# Antibody Substitutions Against a Flavobacterium Knr4/Smi1-like Protein

The target is a Knr4/Smi1-like domain-containing protein from Flavobacterium.

Target sequence: MTKDLVNLTVKYSFPKRDLKSSIEIADIESYSNLKLPEDYVYYLENYFGFDQFIGVEFIKLWSLEEIIEANESYNIVNELQQTIGIGSNGSGEFIGIEFDENENIKIILSPFIDLDSKYNIEIGSSFTDFLIRLDNGVDWF

Starting antibody Fv, numbered sequentially along each chain: VH: QVQLVQSGAEVKKPGASVKVSCKASGYPFISYGVHWVRQAPGQGLEWMGYIFSRFGLTKYNEKFKGKATMTSDTSASTAYMELSSLRSDDTAVYYCARTTSDNLGMAYWGQGTTVTVSS VL: DIVMTQSPSTLSASVGDRVTITCKASQSIIRQVAWYQQKPGKAPKLLISDTSKLESGVPSRFSGSGSGTEFTLTISSLQPDDFATYFCQQNQYPPATFGQGTKLEIK

Predicted structure:
């Protein structure tokens, strides 16, 4: 967790979680066989989703309760190697976390309709960096 | 308001080609795929493929590979589908469509373009 | 390709009736099934997506359910505007495929 992430969640009024979820981080990690980054875990535990513009781009970030169901519905975890979906841009593309063989991560944008890692576009080097780029007015490419 | 407006009806002879246009408005064109769906007279719907301009991505139903060619002009917010080597069984209504923002269904449809192939 | 088989092919019913249309998939589908209504000379209209998600502006008398290989569209109390042809569609696995349609007619 970084002070930049906390500052951004305040700036954009991320909806604070007021009730404990029946879904835990461990459930998502068991489902995906991936260890979620600490800054993204902070978001999931403290906020109940998000859906507004940051800078010039719209994002929808799924809540803790939505992650498994959304990944099942779109078949993201099953079809892509080492990748879990975390939201969408509201425009036909999903936002995900892609892990390399050394467990380094990047935040990616990719089309819902054709799940293939060759279409993945890096939009952040971490969950926090992804939000900072948007806050600075960076568009999707 | 999301809107898809297609080019008008076409009557063609066997062996000819036809190019149907689909002009989009009311949303960021490059950010959604444009799907093509055909409906032969008295029959159901068949998905033909899509074009997704942001990624340079074109996917075809295997049945229509070699028959259909999908292109777009992003500066004009327009998708095109060309049918080649027309036969009488290519007679159908051809629709363009766009999905919901989360790709869960085809929420917006053009009015359809009737292509009639007769000698 | 996943074959979507609708039943019945034609359904006669009266205003006020409850009707159910079934779509059977040739293999298991997780949840991405949509339902469309089409009237003569018009483009299809999306009613239900993701098995049970009612689209904005669609009356609440329409509902969808199902899992695995069997999915249903239910109209709880038919209205005059509901006489049309209905199609299911799977969008889970490429290529997307439609059912052959069910024509709902006035009895």
């Amino acid at each position: 967790m970084t002070k930049d992430l906390v500052n951004l969640t305040v700036k954009y009024s991320f909806p604070k979680r007021d009730l404990k979820s029946s879904i835990e981080i461990a459930d998502i990690e068991s489902y995906s066989n991936l260890k979620l980054p600490e800054d993204y875990v902070y978001y999931l535990e403290n906020y109940f989703g998000f859906d507004q513009f940051i800078g010039v781009e719209f994002i929808k970030l799924w809540s803790l309760e939505e992650i498994i169901e959304a990944n099942e519905s779109y078949n993201i975890v099953n079809e892509l190697q080492q990748t879990i979906g975390i939201g969408s841009n509201g425009s036909g593309e999903f936002i995900g976390i892609e892990f390399d063989e050394n467990e380094n991560i990047k935040i990616i944008l990719s089309p819902f309709i054709d799940l293939d890692s060759k279409y993945n576009i890096e939009i952040g080097s971490s969950f926090t960096d992804f939000l900072i780029r948007l806050d600075n007015g960076v568009d999707w490419f | 308001q999301v809107q898809l407006v297609q080019s008008g009806a076409e009557v063609k002879k066997p062996g000819a080609s036809v190019k149907v246009s689909c002009k989009a408005s009311g949303y960021p064109f490059i950010s959604y795929g444009v799907h093509w769906v055909r409906q032969a007279p008295g029959q159901g719907l068949e998905w033909m493929g899509y074009i997704f301009s942001r990624f340079g991505l074109t996917k075809y139903n295997e049945k229509f590979k070699g028959k259909a060619t999908m292109t777009s002009d992003t500066s004009a917010s327009t998708a095109y589908m060309e049918l080649s080597s027309l036969r009488s069984d290519d007679t159908a209504v051809y629709y363009c469509a766009r999905t919901t923002s989360d790709n869960l269904g085809m929420a917006y449809w053009g009015q359809g373009t009737t292509v009639t192939v007769s000698s | 390709d996943i074959v979507m088989t609708q039943s019945p092919s034609t359904l006669s019913a009266s205003v006020g009736d409850r009707v159910t249309i079934t779509c059977k998939a040739s293999q298991s589908i997780i949840r991405q099934v949509a339902w469309y209504q089409q009237k003569p000379g018009k483009a299809p209209k999306l009613l239900i997506s993701d098995t049970s998600k009612l689209e904005s502006g669609v009356p609440s008398r329409f509902s969808g359910s199902g899992s695995g290989t069997e999915f249903t569209l239910t109209i709880s109390s038919l209205q005059p505007d509901d006489f049309a042809t209905y199609f299911c569609q799977q969008n889970q696995y490429p290529p997307a495929t439609f059912g052959q349609g069910t024509k709902l007619e006035i009895k």

All complexes described here are computed models, so every binding outcome is a prediction rather than a measurement.

## Round 1: Heavy Lys59

Heavy Lys59→Val, in CDR-H2, is predicted to diminish binding. Lysine forms a salt bridge with target Asp114, which a short, uncharged valine cannot replace. That loss is a plausible cause, although the variant cannot be modeled with confidence. The starting design remains the baseline.

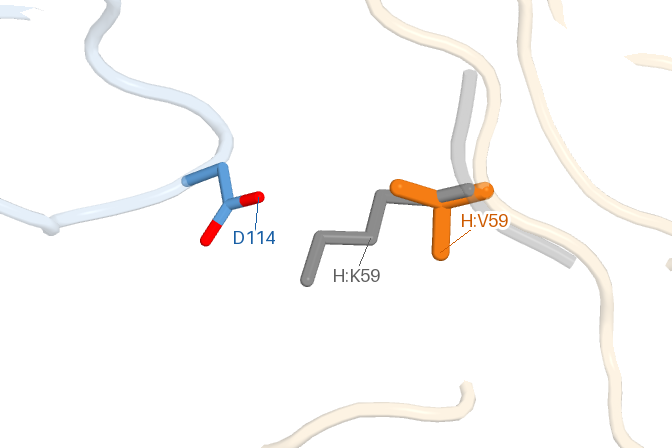
Heavy Lys59→Val beside target Asp114, with the old side chain in gray, the new one in orange and the target in blue. Throughout, dashed lines are the polar contacts of just the one model drawn; the description keeps to bonds found in a majority of the models.

## Round 2: Light Arg31

With light Arg31→Glu, in CDR-L1, predicted affinity falls. Arginine rests against Ser73 in a target helix, while the glutamate's placement is uncertain. Target Glu69 and Glu72 lie nearby, so reversing the charge probably introduces repulsion. Arginine stays.

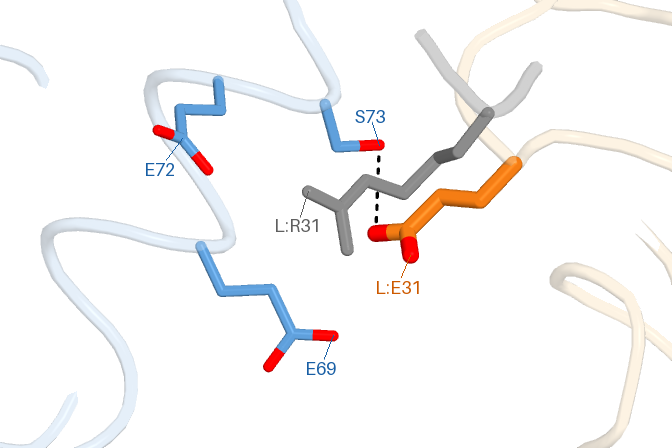
Light Arg31→Glu with target Glu69, Glu72 and Ser73.

## Round 3: Heavy Tyr50

Heavy Tyr50→Phe, in CDR-H2, is predicted to boost binding. The ring loses its hydroxyl but still lies against target Ile113, and heavy Phe52 gains a contact with target Gly92. The benefit may come from this adjustment in neighboring packing. The variant becomes the baseline.

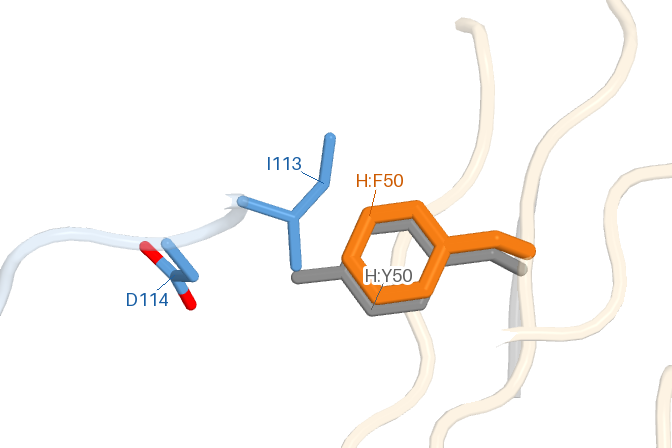
Heavy Tyr50→Phe with target Ile113 and Asp114.

## Round 4: Heavy Phe55 and light Gln32

When heavy Phe55→Leu is combined with light Gln32→Tyr, predicted affinity falls sharply. In the baseline, the CDR-H2 phenylalanine touches target Glu93, Ser110, Pro111, Tyr119 and Ile121, and the CDR-L1 glutamine hydrogen-bonds to the backbone of target Ser73. A bulky tyrosine may be unable to keep that bond, but no reliable model emerges and the two effects cannot be separated. Both substitutions are dropped.

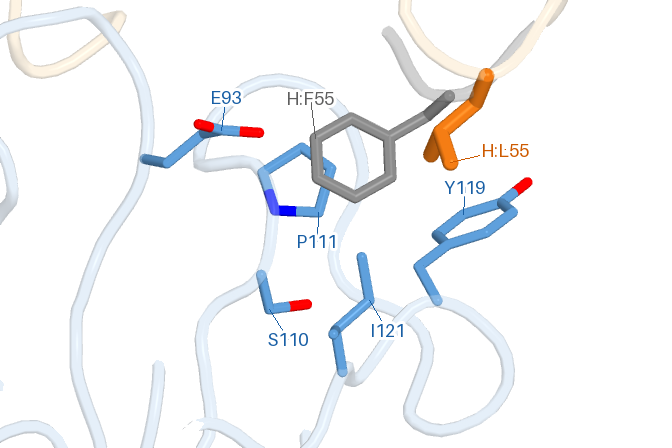
Heavy Phe55→Leu with target Glu93, Ser110, Pro111, Tyr119 and Ile121.

## Round 5: Heavy Asp102

Heavy Asp102→Tyr, in CDR-H3, leaves predicted affinity about level. Its backbone still hydrogen-bonds to target Tyr74, and the ring adds packing against target Ser88 and Phe112. Heavy Tyr32 also reaches target Gly92, and heavy Arg54 meets target Leu109 and Trp140. These extra contacts bring no evident advantage, and aspartate is retained.

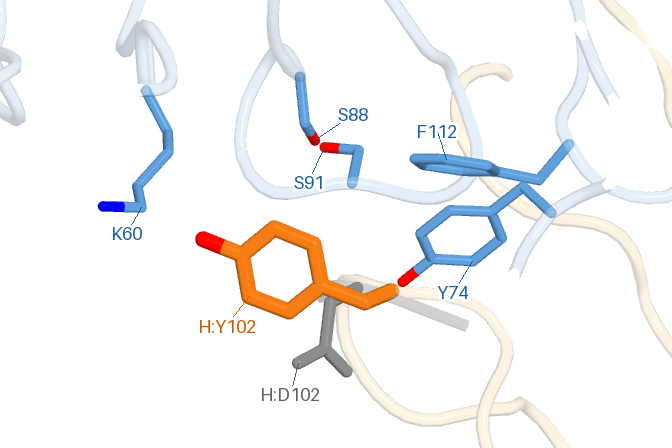
Heavy Asp102→Tyr with target Lys60, Tyr74, Ser88, Ser91 and Phe112.

## Round 6: Heavy Ser31 and Phe55

Together, heavy Ser31→Thr and Phe55→Val are predicted to boost binding. In CDR-H1, position 31 trades a backbone hydrogen bond with target Gly92 for packing against target Ser91 and Phe141. Valine keeps only target Tyr119 from phenylalanine's broad footprint, and packing against target Gly92 passes from heavy Phe52 to heavy Tyr32. The smaller residue may let CDR-H2 settle more comfortably, but this round isolates neither substitution. Both enter the baseline.

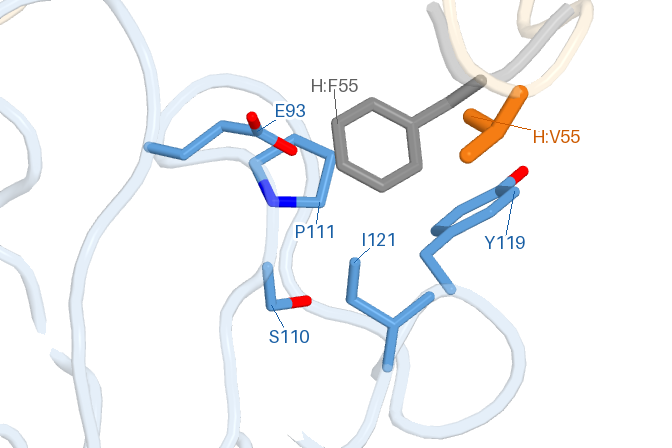
Heavy Phe55→Val with target Glu93, Ser110, Pro111, Tyr119 and Ile121.

## Round 7: Heavy Phe52 and light Gln32

Pairing heavy Phe52→Gly with light Gln32→Leu is predicted to diminish binding greatly. The CDR-H2 ring covers target Glu93, Pro111 and Ile113, while the glutamine hydrogen-bonds to the backbone and side chain of target Ser73. Glycine offers no comparable surface, and leucine has no polar group. Either loss could matter, though the variant's structure is uncertain. The baseline stands.

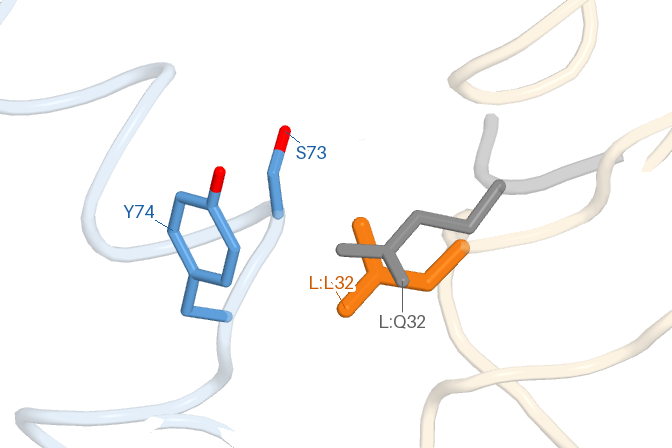
Light Gln32→Leu with target Ser73 and Tyr74.

## Round 8: Heavy Leu57 and light Asp50

With heavy Leu57→Tyr and light Asp50→Ala, predicted affinity falls. In CDR-H2, tyrosine preserves leucine's packing against target Asp114 and Tyr119 and adds a hydrogen bond to the former. In CDR-L2, alanine gives up a glancing contact with target Ser73. Light Ile30 gains target Glu72, while heavy Phe52 loses target Ile113. These mixed changes do not clearly explain the decline, and neither substitution is kept.

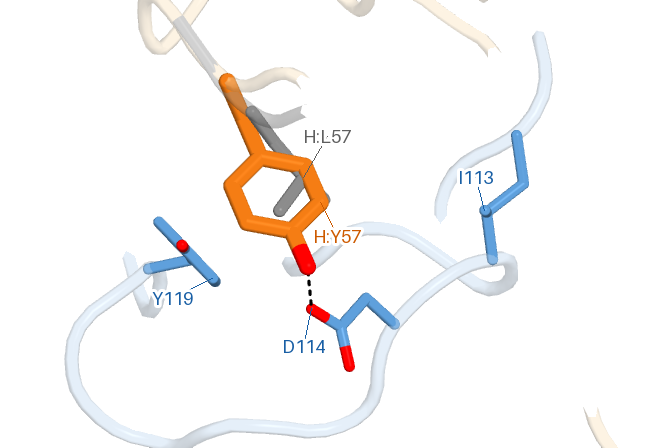
Heavy Leu57→Tyr with target Ile113, Asp114 and Tyr119.

## Round 9: Heavy Thr31 and Thr99

After heavy Thr31→Phe and Thr99→Glu, predicted affinity rises. Threonine at 31 touches target Ser91 and Phe141; phenylalanine lies against the aromatic target pair Trp140 and Phe141, with its backbone hydrogen-bonded to target Ser91 and Gly92. Position 99 in CDR-H3, previously without a steady contact, now just grazes target Gly92 and Ile113.

Nearby, heavy Asp102 gains a salt bridge with target Lys60, heavy Ser101 exchanges packing for a hydrogen bond at target Gly90, and heavy Phe52 trades target Ile113 for Gly92. Some of the benefit may therefore be indirect. Both substitutions are carried forward.

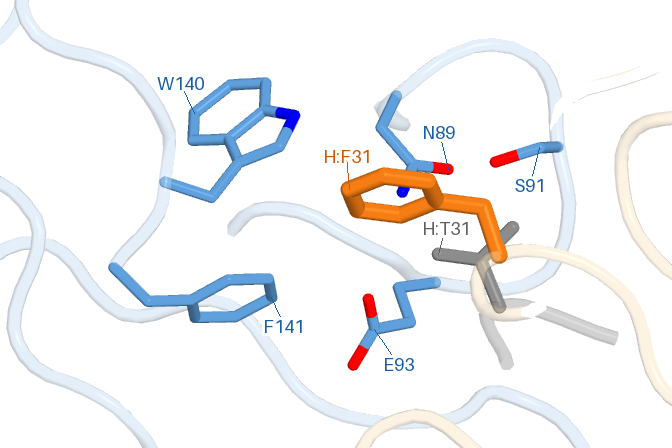
Heavy Thr31→Phe with target Asn89, Ser91, Glu93, Trp140 and Phe141.

## Round 10: Heavy Ser101

Heavy Ser101→Pro, in CDR-H3, is predicted to diminish binding. Serine hydrogen-bonds to the backbone of target Gly90, whereas proline, which cannot donate a hydrogen bond, merely brushes target Gly90 and Ser91. The lost bond may be costly in this baseline, where no new contact offsets it. Serine stays.

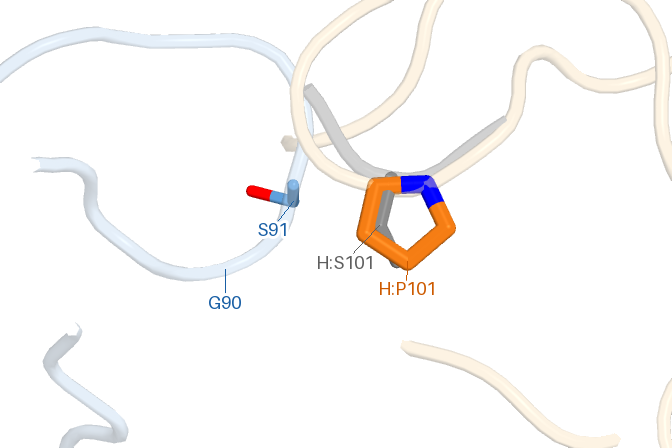
Heavy Ser101→Pro with target Gly90 and Ser91.

## Round 11: Heavy Phe50 and Phe52

With heavy Phe50→Trp and Phe52→Lys, predicted affinity falls steeply. Tryptophan maintains the contact with target Ile113. Lysine replaces packing against target Gly92, Glu93 and Pro111 with a salt bridge to Glu93 and a hydrogen bond to the target Ser91 backbone. Heavy Ser101 gains contacts, but heavy Phe31 and Arg54 lose some.

The new polar bonds may not repay the cost of stripping water from lysine, or tryptophan may crowd its neighbors. The pair is discarded.

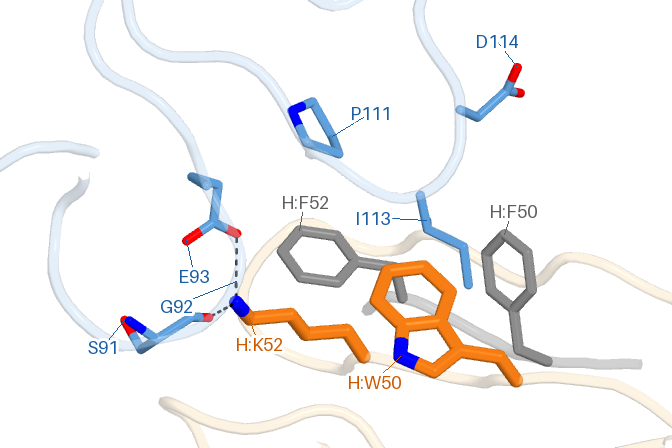
Heavy Phe52→Lys and Phe50→Trp with target Ser91, Gly92, Glu93, Pro111, Ile113 and Asp114.

## Round 12: Heavy Asp102

Heavy Asp102→Gly is predicted to diminish binding severely. Aspartate now forms a salt bridge with target Lys60, hydrogen-bonds to target Ser88, rests against target Phe112 and bonds through its backbone to target Tyr74 and Ser91. Glycine keeps only the Ser91 bond, and heavy Asn103 also loses target Phe112. Since tyrosine is tolerated in round 5, filling this space and restraining the loop may matter more than charge alone. Aspartate remains.

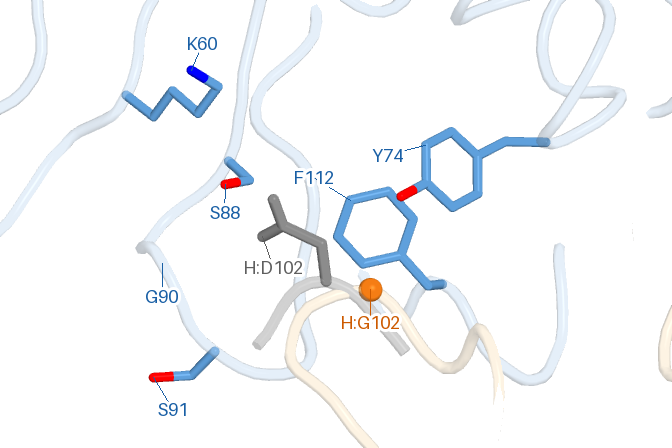
Heavy Asp102→Gly with target Lys60, Tyr74, Ser88, Gly90, Ser91 and Phe112.

## Round 13: Heavy Phe31

Heavy Phe31→Ser leaves predicted affinity essentially unchanged. Packing against target Trp140 and Phe141 disappears, while the backbone bonds to target Ser91 and Gly92 persist. The ring thus seems dispensable, suggesting that round 9 owes more to backbone placement or to heavy Glu99. The baseline keeps phenylalanine.

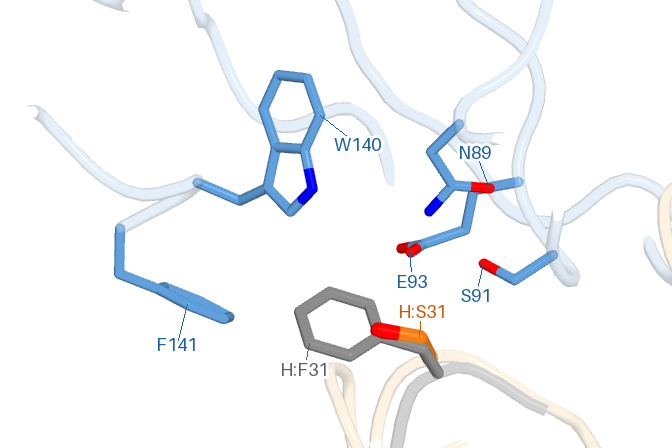
Heavy Phe31→Ser with target Asn89, Ser91, Glu93, Trp140 and Phe141.

## Round 14: Heavy Phe50

When heavy Phe50→Tyr restores the starting residue, predicted affinity rises. Either ring meets target Ile113, which now gains heavy Leu57 as a partner and loses heavy Asn103. The preference is the opposite of that in round 3, so the hydroxyl's value apparently depends on the surrounding substitutions. Tyrosine rejoins the baseline.

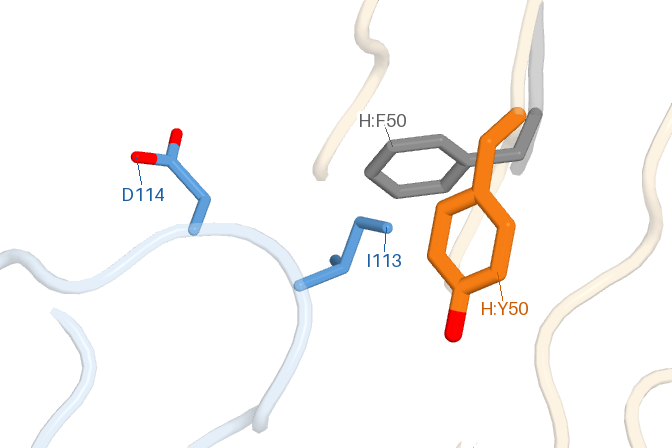
Heavy Phe50→Tyr with target Ile113 and Asp114.

## Round 15: Light Tyr93

Light Tyr93→His, in CDR-L3, is predicted to boost binding. Neither residue touches the target consistently. Light Ile30 gains packing against target Glu69, while light Arg31 and Gln92 lose hydrogen bonds to target Ser73. An effect on loop shape is possible, but the contacts do not explain the gain. Histidine is adopted.

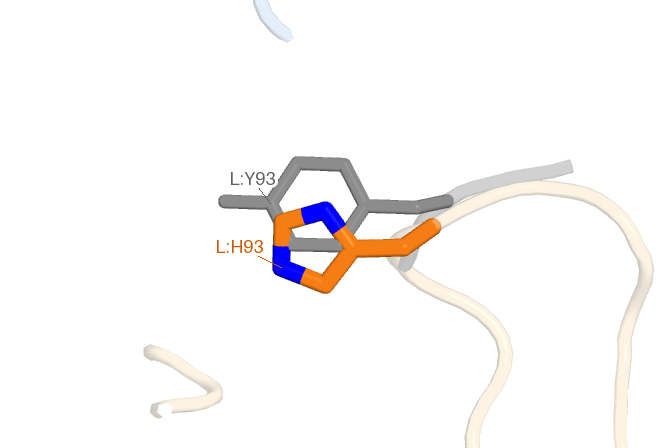
Light Tyr93→His, with no target residue near enough to be shown.

## Round 16: Heavy Val55

With heavy Val55→Phe, predicted affinity falls sharply. The ring extends beyond target Tyr119 to Pro111 and Ile121, and heavy Arg54 gains a hydrogen bond to the backbone of target Trp140. However, heavy Phe31 loses its bond to target Ser91 and its packing against Trp140, and heavy Leu57 loses target Ile113. Bulk here appears to displace other contacts, which supports a role for valine in round 6. Valine is retained.

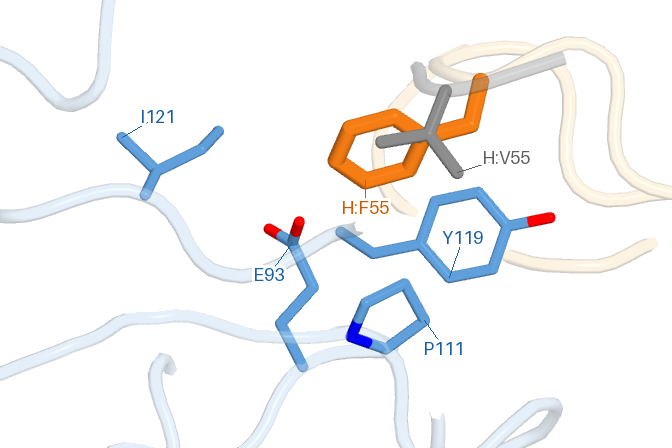
Heavy Val55→Phe with target Glu93, Pro111, Tyr119 and Ile121.

## Round 17: Heavy Ser101

On the current baseline, heavy Ser101→Pro leaves predicted affinity about the same. As in round 10, the bond to target Gly90 gives way to faint contacts with Gly90 and Ser91. This time, heavy Lys59 gains packing against target Asp114 and the light Gln92 backbone bonds to target Asn75, perhaps compensating. The baseline keeps serine.

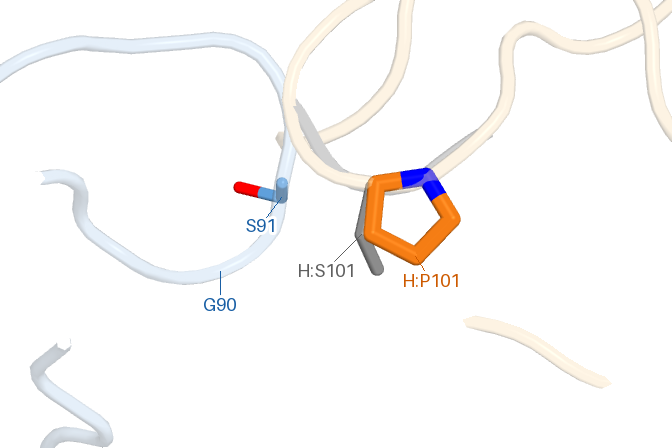
Heavy Ser101→Pro beside target Gly90 and Ser91.

## What the target wants from a binder

The best design is the baseline set in round 15, with predicted binding far stronger than at the start. It carries heavy Ser31→Phe, Phe55→Val and Thr99→Glu, together with light Tyr93→His.

Final sequence: VH: QVQLVQSGAEVKKPGASVKVSCKASGYPFIFYGVHWVRQAPGQGLEWMGYIFSRVGLTKYNEKFKGKATMTSDTSASTAYMELSSLRSDDTAVYYCARETSDNLGMAYWGQGTTVTVSS VL: DIVMTQSPSTLSASVGDRVTITCKASQSIIRQVAWYQQKPGKAPKLLISDTSKLESGVPSRFSGSGSGTEFTLTISSLQPDDFATYFCQQNQHPPATFGQGTKLEIK

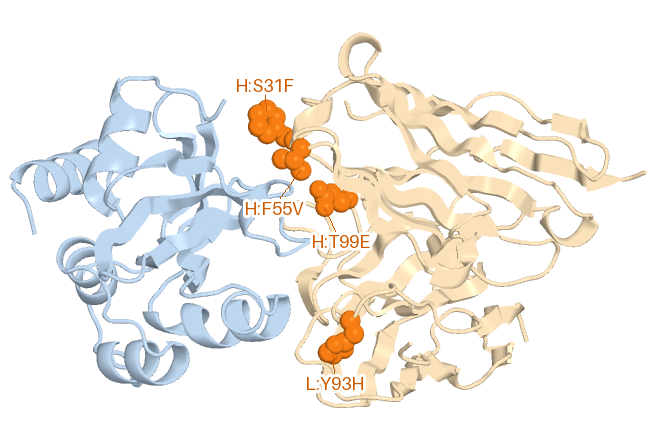
The final complex, with the target in pale blue, the binder in pale orange and side chains that differ from the start as orange spheres.

Around target Pro111, Ile113 and Tyr119, the predictions favor a hydrophobic CDR-H2 surface: phenylalanine at heavy 52, leucine at heavy 57, a compact valine at heavy 55 and, depending on context, tyrosine or phenylalanine at heavy 50. Along the target loop from Gly90 to Gly92, they favor hydrogen bonding from the backbone of heavy 31, where serine serves about as well as phenylalanine, and less consistently from heavy Ser101. Heavy 102 appears to need a side chain, and aspartate suits target Lys60 and Ser88.

The target's acidic residues are matched by basic ones, with heavy Arg54 at Glu93, light Arg31 at Glu69 and, at least initially, heavy Lys59 at Asp114. Light Gln32 supplies a polar partner for target Ser73, although it, like heavy 52 and 57, is varied only in paired substitutions.

The predictions argue against glycine at heavy 102, phenylalanine at heavy 55, valine at heavy 59, glutamate at light 31 and combinations that remove the ring at heavy 52. They favor side chains that fit alongside their neighbors over those that simply touch more of the target.